Antibody Fv substitutions at the interface with an HMA domain-containing protein

The target was an HMA (heavy-metal-associated) domain-containing protein from Gemmatimonadota. Its binding site spanned a helix face, adjacent strands and the surrounding loops. All structures and binding outcomes were computed rather than measured.

Target sequence: MAEPKECGCHVRPLEPKAVPPDRATVTACLAVWGMGCPNCATRVRNALVGLQGVAATYVSLAPPIASVRYDPASVTESDLIAAVAGAAAGTSHEYWARILL

Starting Fv: VH: EVQLQESGPSLVKPSQTLSLTCSVTGDSVTSLDWSWIRKFPGNKLEYMGYISYSGETYYHPSLKSRISITRDTSKNQHYLQLSSVTTEDTATYYCANNPRGYWGEGTLVTVSA VL: DIVLTQSPATLSVTPGDSVSLSCRASQSISSLLHWYQQKSHESPRLLIKYATTLVSGIPSRFSGSGSGTDFTLSINSVETEDFGMYFCQQRFELPLTFGGGTKLEIK

Predicted structure:
Amino acid sequence: MAEPKECGCHVRPLEPKAVPPDRATVTACLAVWGMGCPNCATRVRNALVGLQGVAATYVSLAPPIASVRYDPASVTESDLIAAVAGAAAGTSHEYWARILL
Amino acid sequence: EVQLQESGPSLVKPSQTLSLTCSVTGDSVTSLDWSWIRKFPGNKLEYMGYISYSGETYYHPSLKSRISITRDTSKNQHYLQLSSVTTEDTATYYCANNPRGYWGEGTLVTVSA
Amino acid sequence: DIVLTQSPATLSVTPGDSVSLSCRASQSISSLLHWYQQKSHESPRLLIKYATTLVSGIPSRFSGSGSGTDFTLSINSVETEDFGMYFCQQRFELPLTFGGGTKLEIK
């Protein structure tokens, strides 16, 4: 069993919300700043997957990126950026994102 | 209680490198993210960049060729270096951890021949 | 870069008045806006996080509202210690940017 990590608080992964099977989805790649440990990556992932219309999220520490598959009729790129920044609420850390083209 | 104190020269000549130290007490320099912010005459604030708790840095694009933010964990300090300064770099320089609202007292640096 | 425009630049009031300070963003920043106070010869003090969350220890006469592009800091019944500069800061994306400030001064 893995021990608690350097960032402090443990964070458990959230389950993705269902996206109707007839909705078209697209994938965005984001550069992400401020993630220094696995708890940070999980916190960012949870913020993204918690958005209504996000079908799948993968977050990597090295390189520090997020891959998000989502329904663009429900979620905008601005919503993705805001979710990453908001994931830091209640922590002593900060995260930011930028859409990669 | 976390306290921040900036130190360094108050006068720097054009083309020199401005070097400032932020001394941190009450927490480890490796447990928080640390920013440098400057306030120009006329009350304009500029976010210069940060060093994260894990040692990764971000720099404002307009400063990227001239700025370096580093740390020394044994001294519990982090540092700002800004090279090739001009009079437009005259400002009060602050170190901060913005999420917790910790700011140093600020140090005025004047760039003048 | 996201531009934050604060208005008015200067607001002259009598203690006891209630006031509102405006911050407008050049694009939507959701609720990712902080408010700071800076009195003469002091460091900035964080008042409001995420547009509406009052920081522990800040008097309840301060409140924040808004989302998207339009944000307001309100002070109910201004006290003499409230005079000084007020800045908004967006935390939506790097580089983080500040508004130009509103000076709250005694009439």
């Amino acid at each position: 069993m893995a021990e608690p990590k350097e960032c402090g608080c443990h964070v458990r992964p959230l389950e993705p919300k269902a996206v109707p099977p007839d909705r078209a989805t697209v994938t965005a790649c984001l550069a992400v700043w401020g993630m220094g440990c696995p708890n940070c990556a999980t916190r960012v992932r949870n913020a993204l997957v918690g958005l209504q219309g996000v079908a799948a999220t993968y977050v990597s520490l090295a390189p520090p990126i997020a891959s998000v598959r989502y329904d663009p009729a429900s979620v905008t790129e601005s919503d993705l950026i805001a979710a990453v920044a908001g994931a830091a609420a209640g922590t002593s850390h900060e995260y930011w994102a930028r859409i990669l083209l | 209680e976390v306290q921040l104190q900036e130190s360094g020269p108050s006068l720097v000549k054009p083309s020199q490198t401005l070097s400032l130290t932020c001394s941190v007490t009450g927490d480890s320099v490796t447990s928080l993210d640390w920013s440098w912010i400057r306030k120009f005459p006329g009350n304009k604030l500029e976010y210069m960049g940060y060093i994260s708790y894990s040692g990764e840095t971000y720099y404002h694009p307009s400063l990227k060729s001239r700025i370096s933010i580093t740390r020394d964990t044994s001294k519990n300090q982090h540092y700002l270096q800004l090279s090739s300064v001009t009079t437009e770099d005259t400002a009060t320089y602050y170190c901060a951890n913005n999420p917790r609202g910790y700011w140093g007292e600020g140090t005025l640096v004047t760039v003048s021949a | 870069d996201i531009v934050l425009t604060q208005s008015p630049a200067t607001l002259s009031v009598t203690p006891g008045d209630s006031v509102s300070l405006s911050c407008r963003a050049s694009q939507s920043i959701s609720s990712l806006l902080h408010w700071y106070q800076q009195k003469s010869h002091e460091s900035p003090r964080l008042l409001i996080k995420y547009a509406t969350t009052l920081v522990s220890g800040i008097p309840s006469r301060f409140s924040g509202s808004g989302s998207g592009t339009d944000f307001t800091l309100s002070i109910n019944s201004v006290e003499t210690e409230d005079f000084g500069m007020y800045f908004c800061q967006q935390r939506f994306e790097l580089p983080l940017t500040f508004g130009g400030g509103t000076k709250l001064e005694i009439k």

Numbering is sequential along each chain and follows no antibody scheme. Binder residues are marked VH or VL.

In the starting model, VH Tyr50, VL Leu94 and VL Leu96 surrounded target Trp96, while VL Arg91 formed a salt bridge with target Glu94. VL Leu32, Tyr50 and Phe92 lay along the target helix from Ser78 to the adjoining Ala89. VH Tyr53 hydrogen-bonded to the backbone of target Gly36 and Cys37, and VH Pro99 rested on target Ser92 and Glu94. Each variant was compared with the baseline, the best design up to that point.

(1) With phenylalanine in place of VL Leu94, the variant was, by the model's reckoning, a far weaker binder than the baseline. This CDR-L3 leucine had packed against target Trp33 and Trp96, and the variant could not be placed reliably on the target. A rigid ring may have been too bulky for the space beside the two tryptophans.

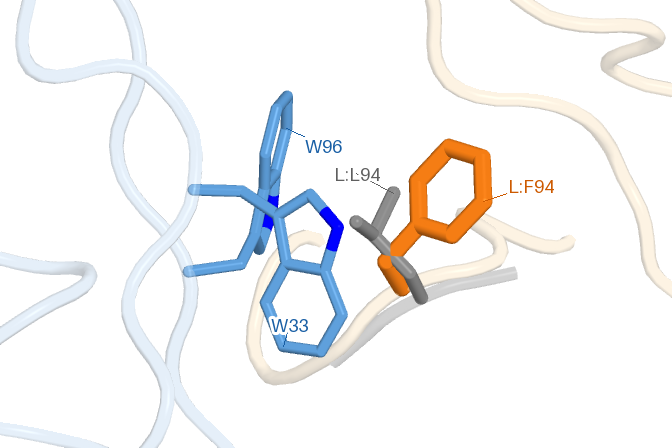
VL Leu94 (gray) and its phenylalanine replacement (orange) beside target Trp33 and Trp96 (blue), with the variant laid onto the earlier pose. The close-ups each come from a single predicted structure, whose polar contacts are dashed; a bond that most other predictions lack is treated as absent in the text.

(2) Methionine in place of VL Leu32 was predicted to be strongly destabilizing for binding. The CDR-L1 leucine had covered target Ala82 and Ala85, whereas the variant gave no dependable binding geometry. This patch of small helix residues probably suited a compact, branched side chain better than a flexible one.

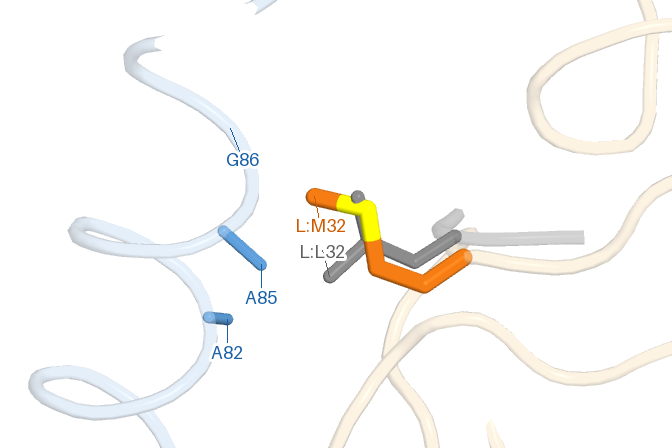
Methionine in place of VL Leu32, with target Ala82, Ala85 and Gly86.

(3) With tyrosine in place of VH Asn97, predicted affinity fell sharply. The CDR-H3 asparagine had only grazed target Ser92, yet the variant's position on the target was uncertain. So slight a contact did not explain the loss, although the large ring might have crowded the loop.

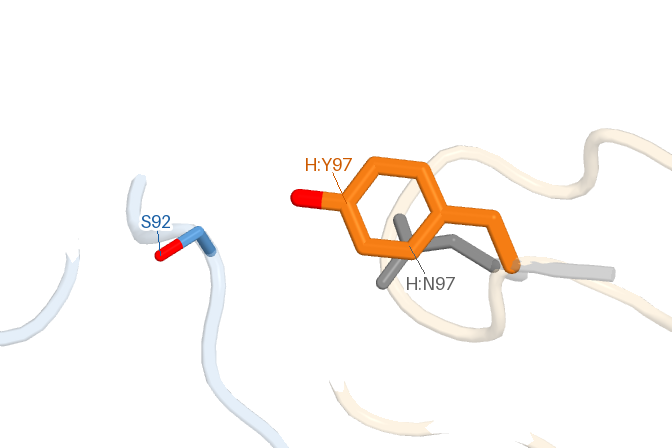
Tyrosine in place of VH Asn97, with target Ser92.

(4) Histidine in place of VH Ser35 seemed to help predicted binding. The CDR-H1 serine had made no consistent contact, but histidine hydrogen-bonded to target Glu94. Its greater length apparently brought a donor within reach of the carboxylate. This variant became the baseline.

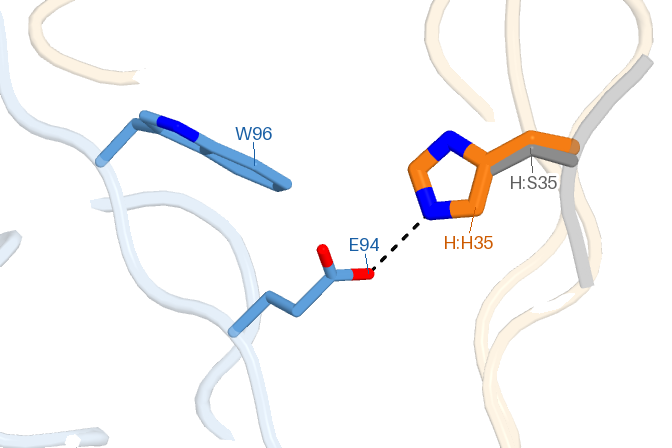
Histidine in place of VH Ser35, with target Glu94 and Trp96.

(5) Phenylalanine in place of VL Leu96 gave what the model rated a much weaker binder. The CDR-L3 leucine had sat against target Trp96, and no trustworthy complex emerged after the substitution. Aromatic rings can stack on tryptophan, but there may have been too little room here.

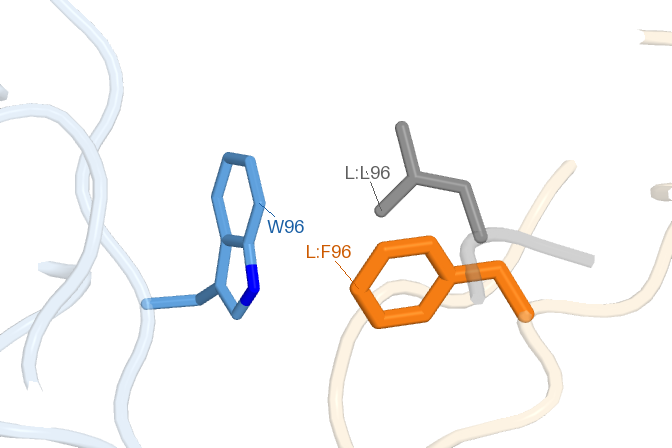
Phenylalanine in place of VL Leu96, with target Trp96.

(6) Glutamine in place of VH Glu56 was computed to stabilize binding. The CDR-H2 glutamate had merely brushed target Met35. Glutamine hydrogen-bonded to the backbone of target Val32 and Gly34 and lay against target Trp33, while VH His35 gained packing with target Trp96. Unlike a carboxylate, an amide can donate hydrogen bonds to backbone carbonyls, which plausibly explained the gain. The substitution was carried forward.

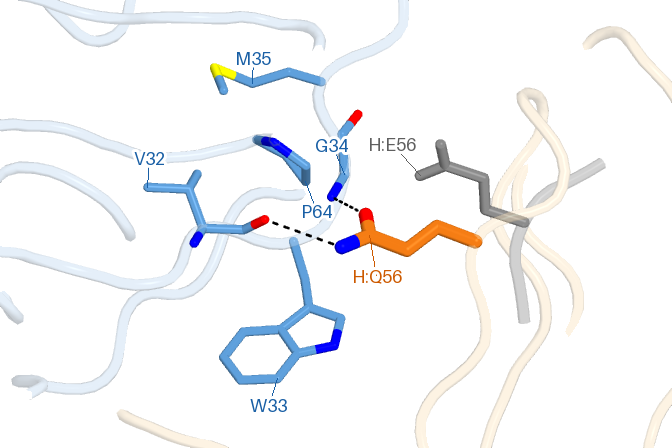
Glutamine in place of VH Glu56, with target Val32, Trp33, Gly34 and Met35.

(7) With valine in place of VH Leu32 and methionine in place of VL Leu96, predicted affinity went down. Valine lost a marginal CDR-H1 contact with target Ser92, while methionine preserved the packing with target Trp96. Among hydrogen bonds to the target backbone, VH Tyr50 gained one to Gly34 and VH Tyr53 lost one to Cys37. These mixed changes offered no clear cause, and neither substitution was tested alone.

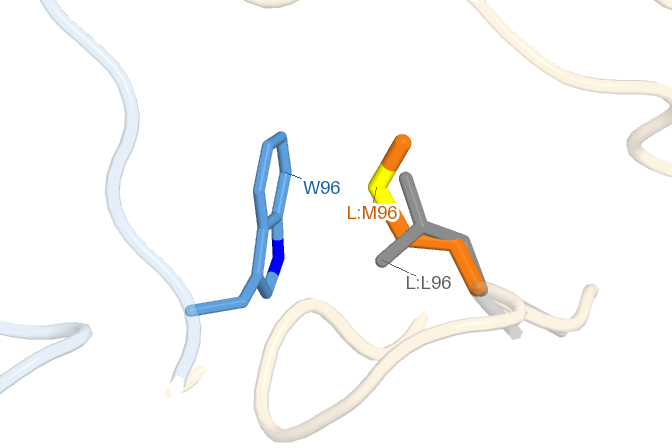
Methionine in place of VL Leu96, with target Trp96.

(8) Leucine in place of VL Phe92 seemed to make little difference to modelled binding and was not retained. Leucine kept the CDR-L3 contacts with target Ile81 and Ala82 but not Ser78, and VH Tyr53 lost its bond to target Cys37. A smaller hydrophobic side chain apparently sufficed on this part of the helix, and the lost bond appeared dispensable.

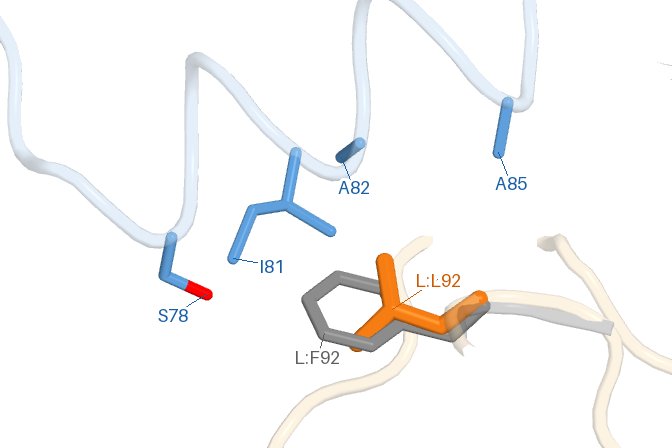
Leucine in place of VL Phe92, with target Ser78, Ile81, Ala82 and Ala85.

(9) With glycine in place of VL Ser28 and lysine in place of VL Arg91, the model reckoned the variant about as good a binder as the baseline. Glycine, like serine, only skimmed target Ser78 from CDR-L1. Lysine kept both the salt bridge to target Glu94 and the backbone hydrogen bond to target Trp96, suggesting that either positive side chain could serve in CDR-L3. The baseline was unchanged.

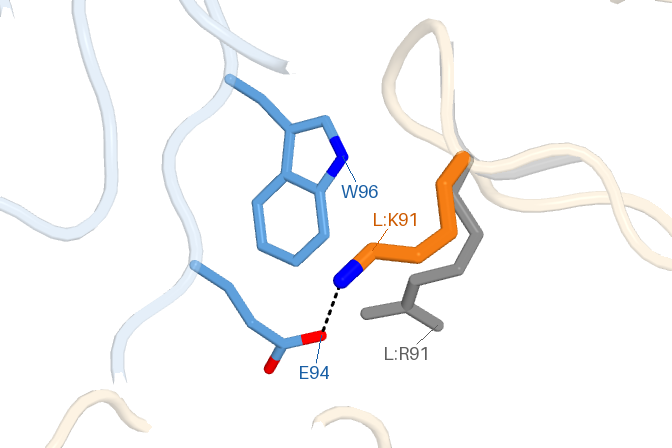
Lysine in place of VL Arg91, with target Glu94 and Trp96.

(10) Glutamate in place of VH Pro99, together with tryptophan in place of VL Leu96, was predicted to be severely destabilizing for binding. The Fv adopted a different pose. The CDR-H3 proline had rested on target Ser92 and Glu94, but glutamate met target Ser74 instead, and the new tryptophan lost the leucine's contact with target Trp96. Repulsion from target Glu94, excess bulk beside target Trp96, or both could have displaced the binder.

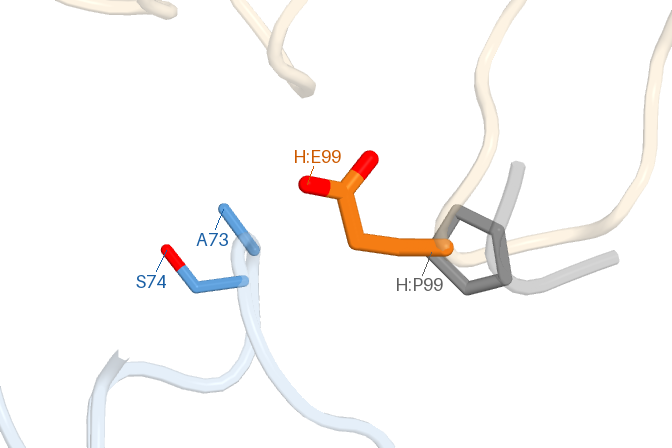
Glutamate in place of VH Pro99, with target Ala73 and Ser74 and the old binder laid onto the new pose.

(11) With threonine in place of VH Ser31, predicted affinity stayed about the same. The CDR-H1 serine had no persistent target contact, and threonine only just reached target Glu6. An extra methyl group probably buried too little surface to matter, and serine was kept.

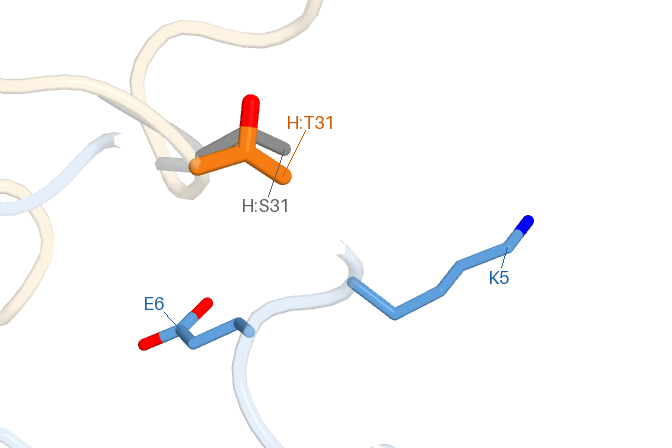
Threonine in place of VH Ser31, with target Lys5 and Glu6.

(12) Alanine in place of VL Phe92 and asparagine in place of VL Leu94 together seemed to hurt predicted binding greatly. The phenylalanine had covered target Ser78, Ile81 and Ala82, and the leucine target Trp33 and Trp96. The model found no convincing placement for the variant. Loss of hydrophobic surface from CDR-L3 was a likely cause, though each substitution's share was unresolved.

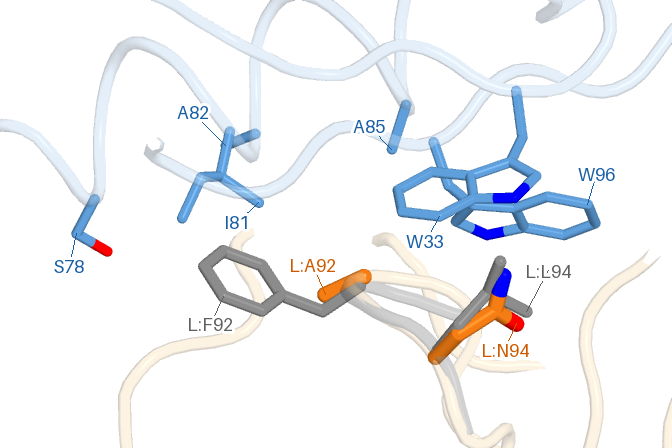
Alanine in place of VL Phe92 and asparagine in place of VL Leu94, laid onto the earlier pose, with target Trp33, Ile81, Ala82 and Trp96.

(13) Glutamine in place of VH Ser52 produced, in the model's estimate, a weaker binder than the baseline. The CDR-H2 serine had scarcely met target Gly34, whereas glutamine packed against it and bonded to its backbone. VH Tyr53 also gained contact with target Cys7. However, VH His35 lost its packing with target Trp96, and VH Tyr53 and Gln56 lost their bonds to target Cys37 and Val32, respectively. The longer side chain apparently made its contacts at its neighbours' expense.

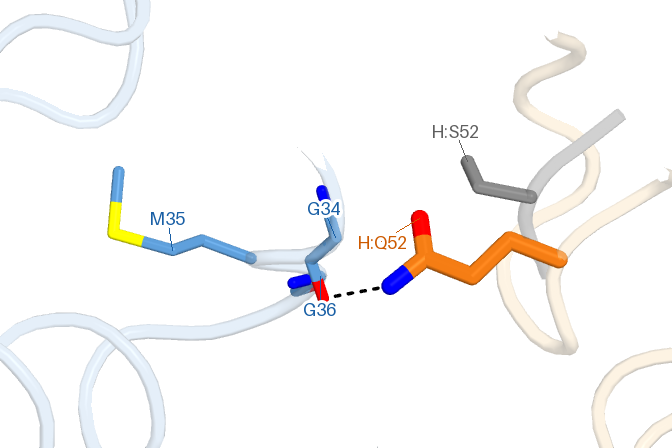
Glutamine in place of VH Ser52, with target Gly34, Met35 and Gly36.

(14) Serine in place of VH Thr57 was computed to be roughly neutral for binding and was not adopted. Both residues made only glancing contact with target Trp33 from CDR-H2, so the threonine methyl group probably contributed little.

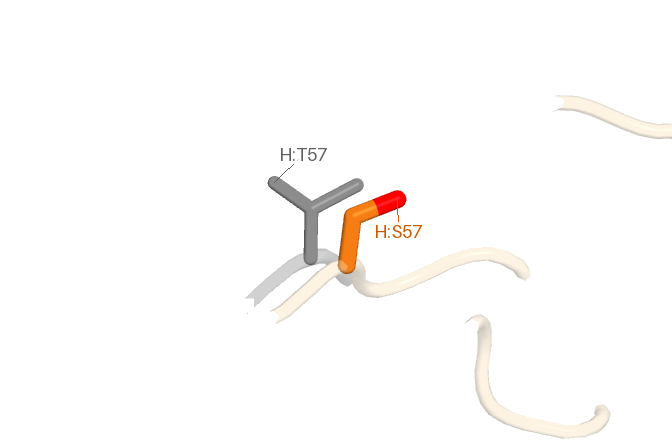
Serine in place of VH Thr57, with no target residue close enough to be drawn.

(15) With tyrosine in place of VH Ser31 and isoleucine in place of VH Trp34, predicted affinity rose. Tyrosine packed against target Pro4, where serine had made no lasting contact, while neither residue at VH position 34 steadily engaged the target. VH Asp33 gained packing with target Glu94, and VH Tyr53 lost its bond to target Cys37. Aromatic rings pack well on proline, but isoleucine could also have adjusted CDR-H1 from within, so neither could be credited alone. Both entered the baseline.

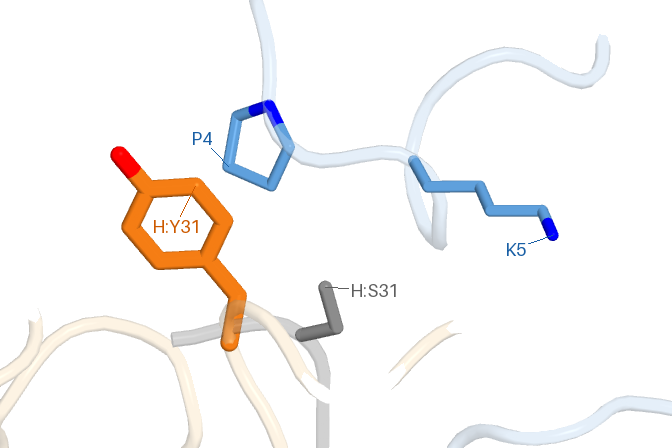
Tyrosine in place of VH Ser31, with target Pro4 and Lys5.

(16) Serine in place of VL Leu32 seemed to hurt modelled binding badly. The leucine's packing with target Ala82 and Ala85 disappeared, as did that of VH Pro99 with target Ser92 and VL Tyr50 with target Ala89. Taken with the methionine variant, this suggested that the helix called for both the hydrophobicity and the shape of leucine.

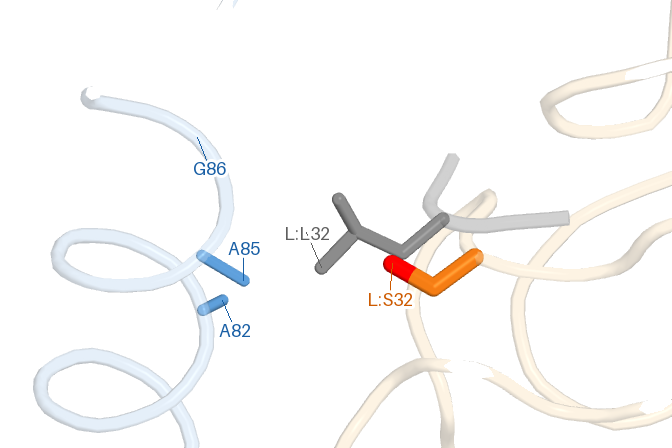
Serine in place of VL Leu32, with target Ala82, Ala85 and Gly86.

(17) With glycine in place of VH Ser54 and asparagine in place of VH Gln56, the model rated the variant a far weaker binder. The serine had bonded to the target backbone at Met35, and the glutamine at Val32 and Gly34 while packing against target Trp33. Neither replacement held a stable contact, and VH Asp33 lost its packing with target Glu94. Glycine lacks the hydroxyl and asparagine is shorter than glutamine, so either or both may have loosened the grip of CDR-H2.

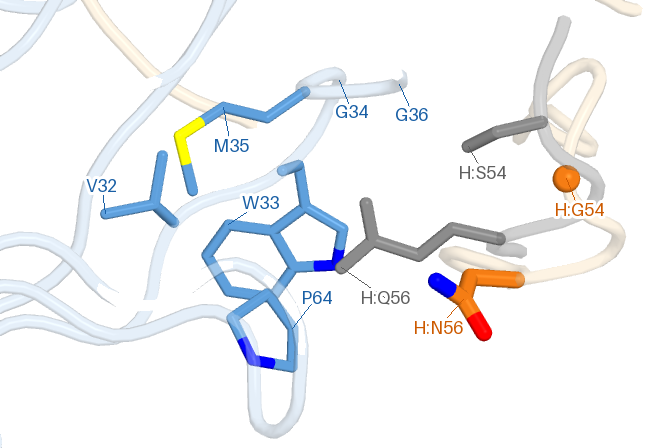
Glycine in place of VH Ser54 and asparagine in place of VH Gln56, with target Val32, Trp33, Gly34 and Met35.

The best design overall was variant 15, which was predicted to bind far better than the starting Fv and had a confidently modelled interface. It carried VH Tyr31, Ile34, His35 and Gln56, with VL unchanged.

Final Fv: VH: EVQLQESGPSLVKPSQTLSLTCSVTGDSVTYLDIHWIRKFPGNKLEYMGYISYSGQTYYHPSLKSRISITRDTSKNQHYLQLSSVTTEDTATYYCANNPRGYWGEGTLVTVSA VL: DIVLTQSPATLSVTPGDSVSLSCRASQSISSLLHWYQQKSHESPRLLIKYATTLVSGIPSRFSGSGSGTDFTLSINSVETEDFGMYFCQQRFELPLTFGGGTKLEIK

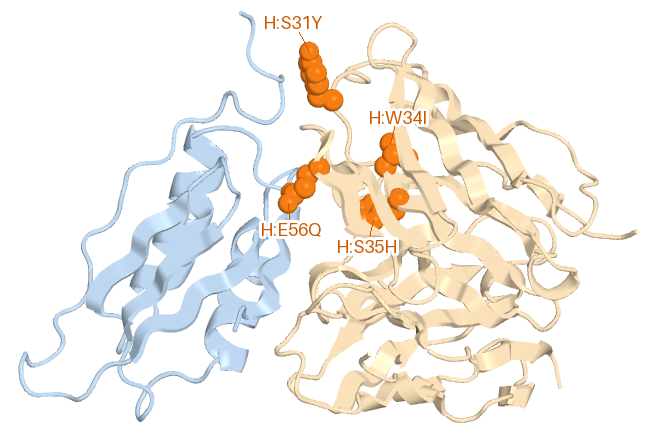
The final complex, with the target pale blue, the binder pale orange and side chains that differ from the start as orange spheres.

Against this target, the predictions favored closely fitted hydrophobic side chains from VL: Leu32 on target Ala82 and Ala85, Leu94 against target Trp33 and Trp96, and Leu96 against target Trp96. VL position 92 accepted phenylalanine or leucine. Target Glu94 was best served by a positive charge at VL position 91 and a hydrogen bond from VH His35.

Along the target backbone from Val32 to Gly36, the models favored hydrogen-bonding side chains of suitable reach, notably VH Gln56, alongside VH Tyr50, Tyr53 and Ser54, with a small residue at VH position 52. VH Tyr31 over target Pro4 was favored in combination with VH Ile34.

The predictions argued against aromatic bulk at VL positions 94 and 96 or VH position 97, and against methionine or serine at VL position 32. On the evidence of paired substitutions only, they also disfavored stripping hydrophobic surface from CDR-L3, shortening the CDR-H2 hydrogen-bond donors and placing an acid at VH position 99.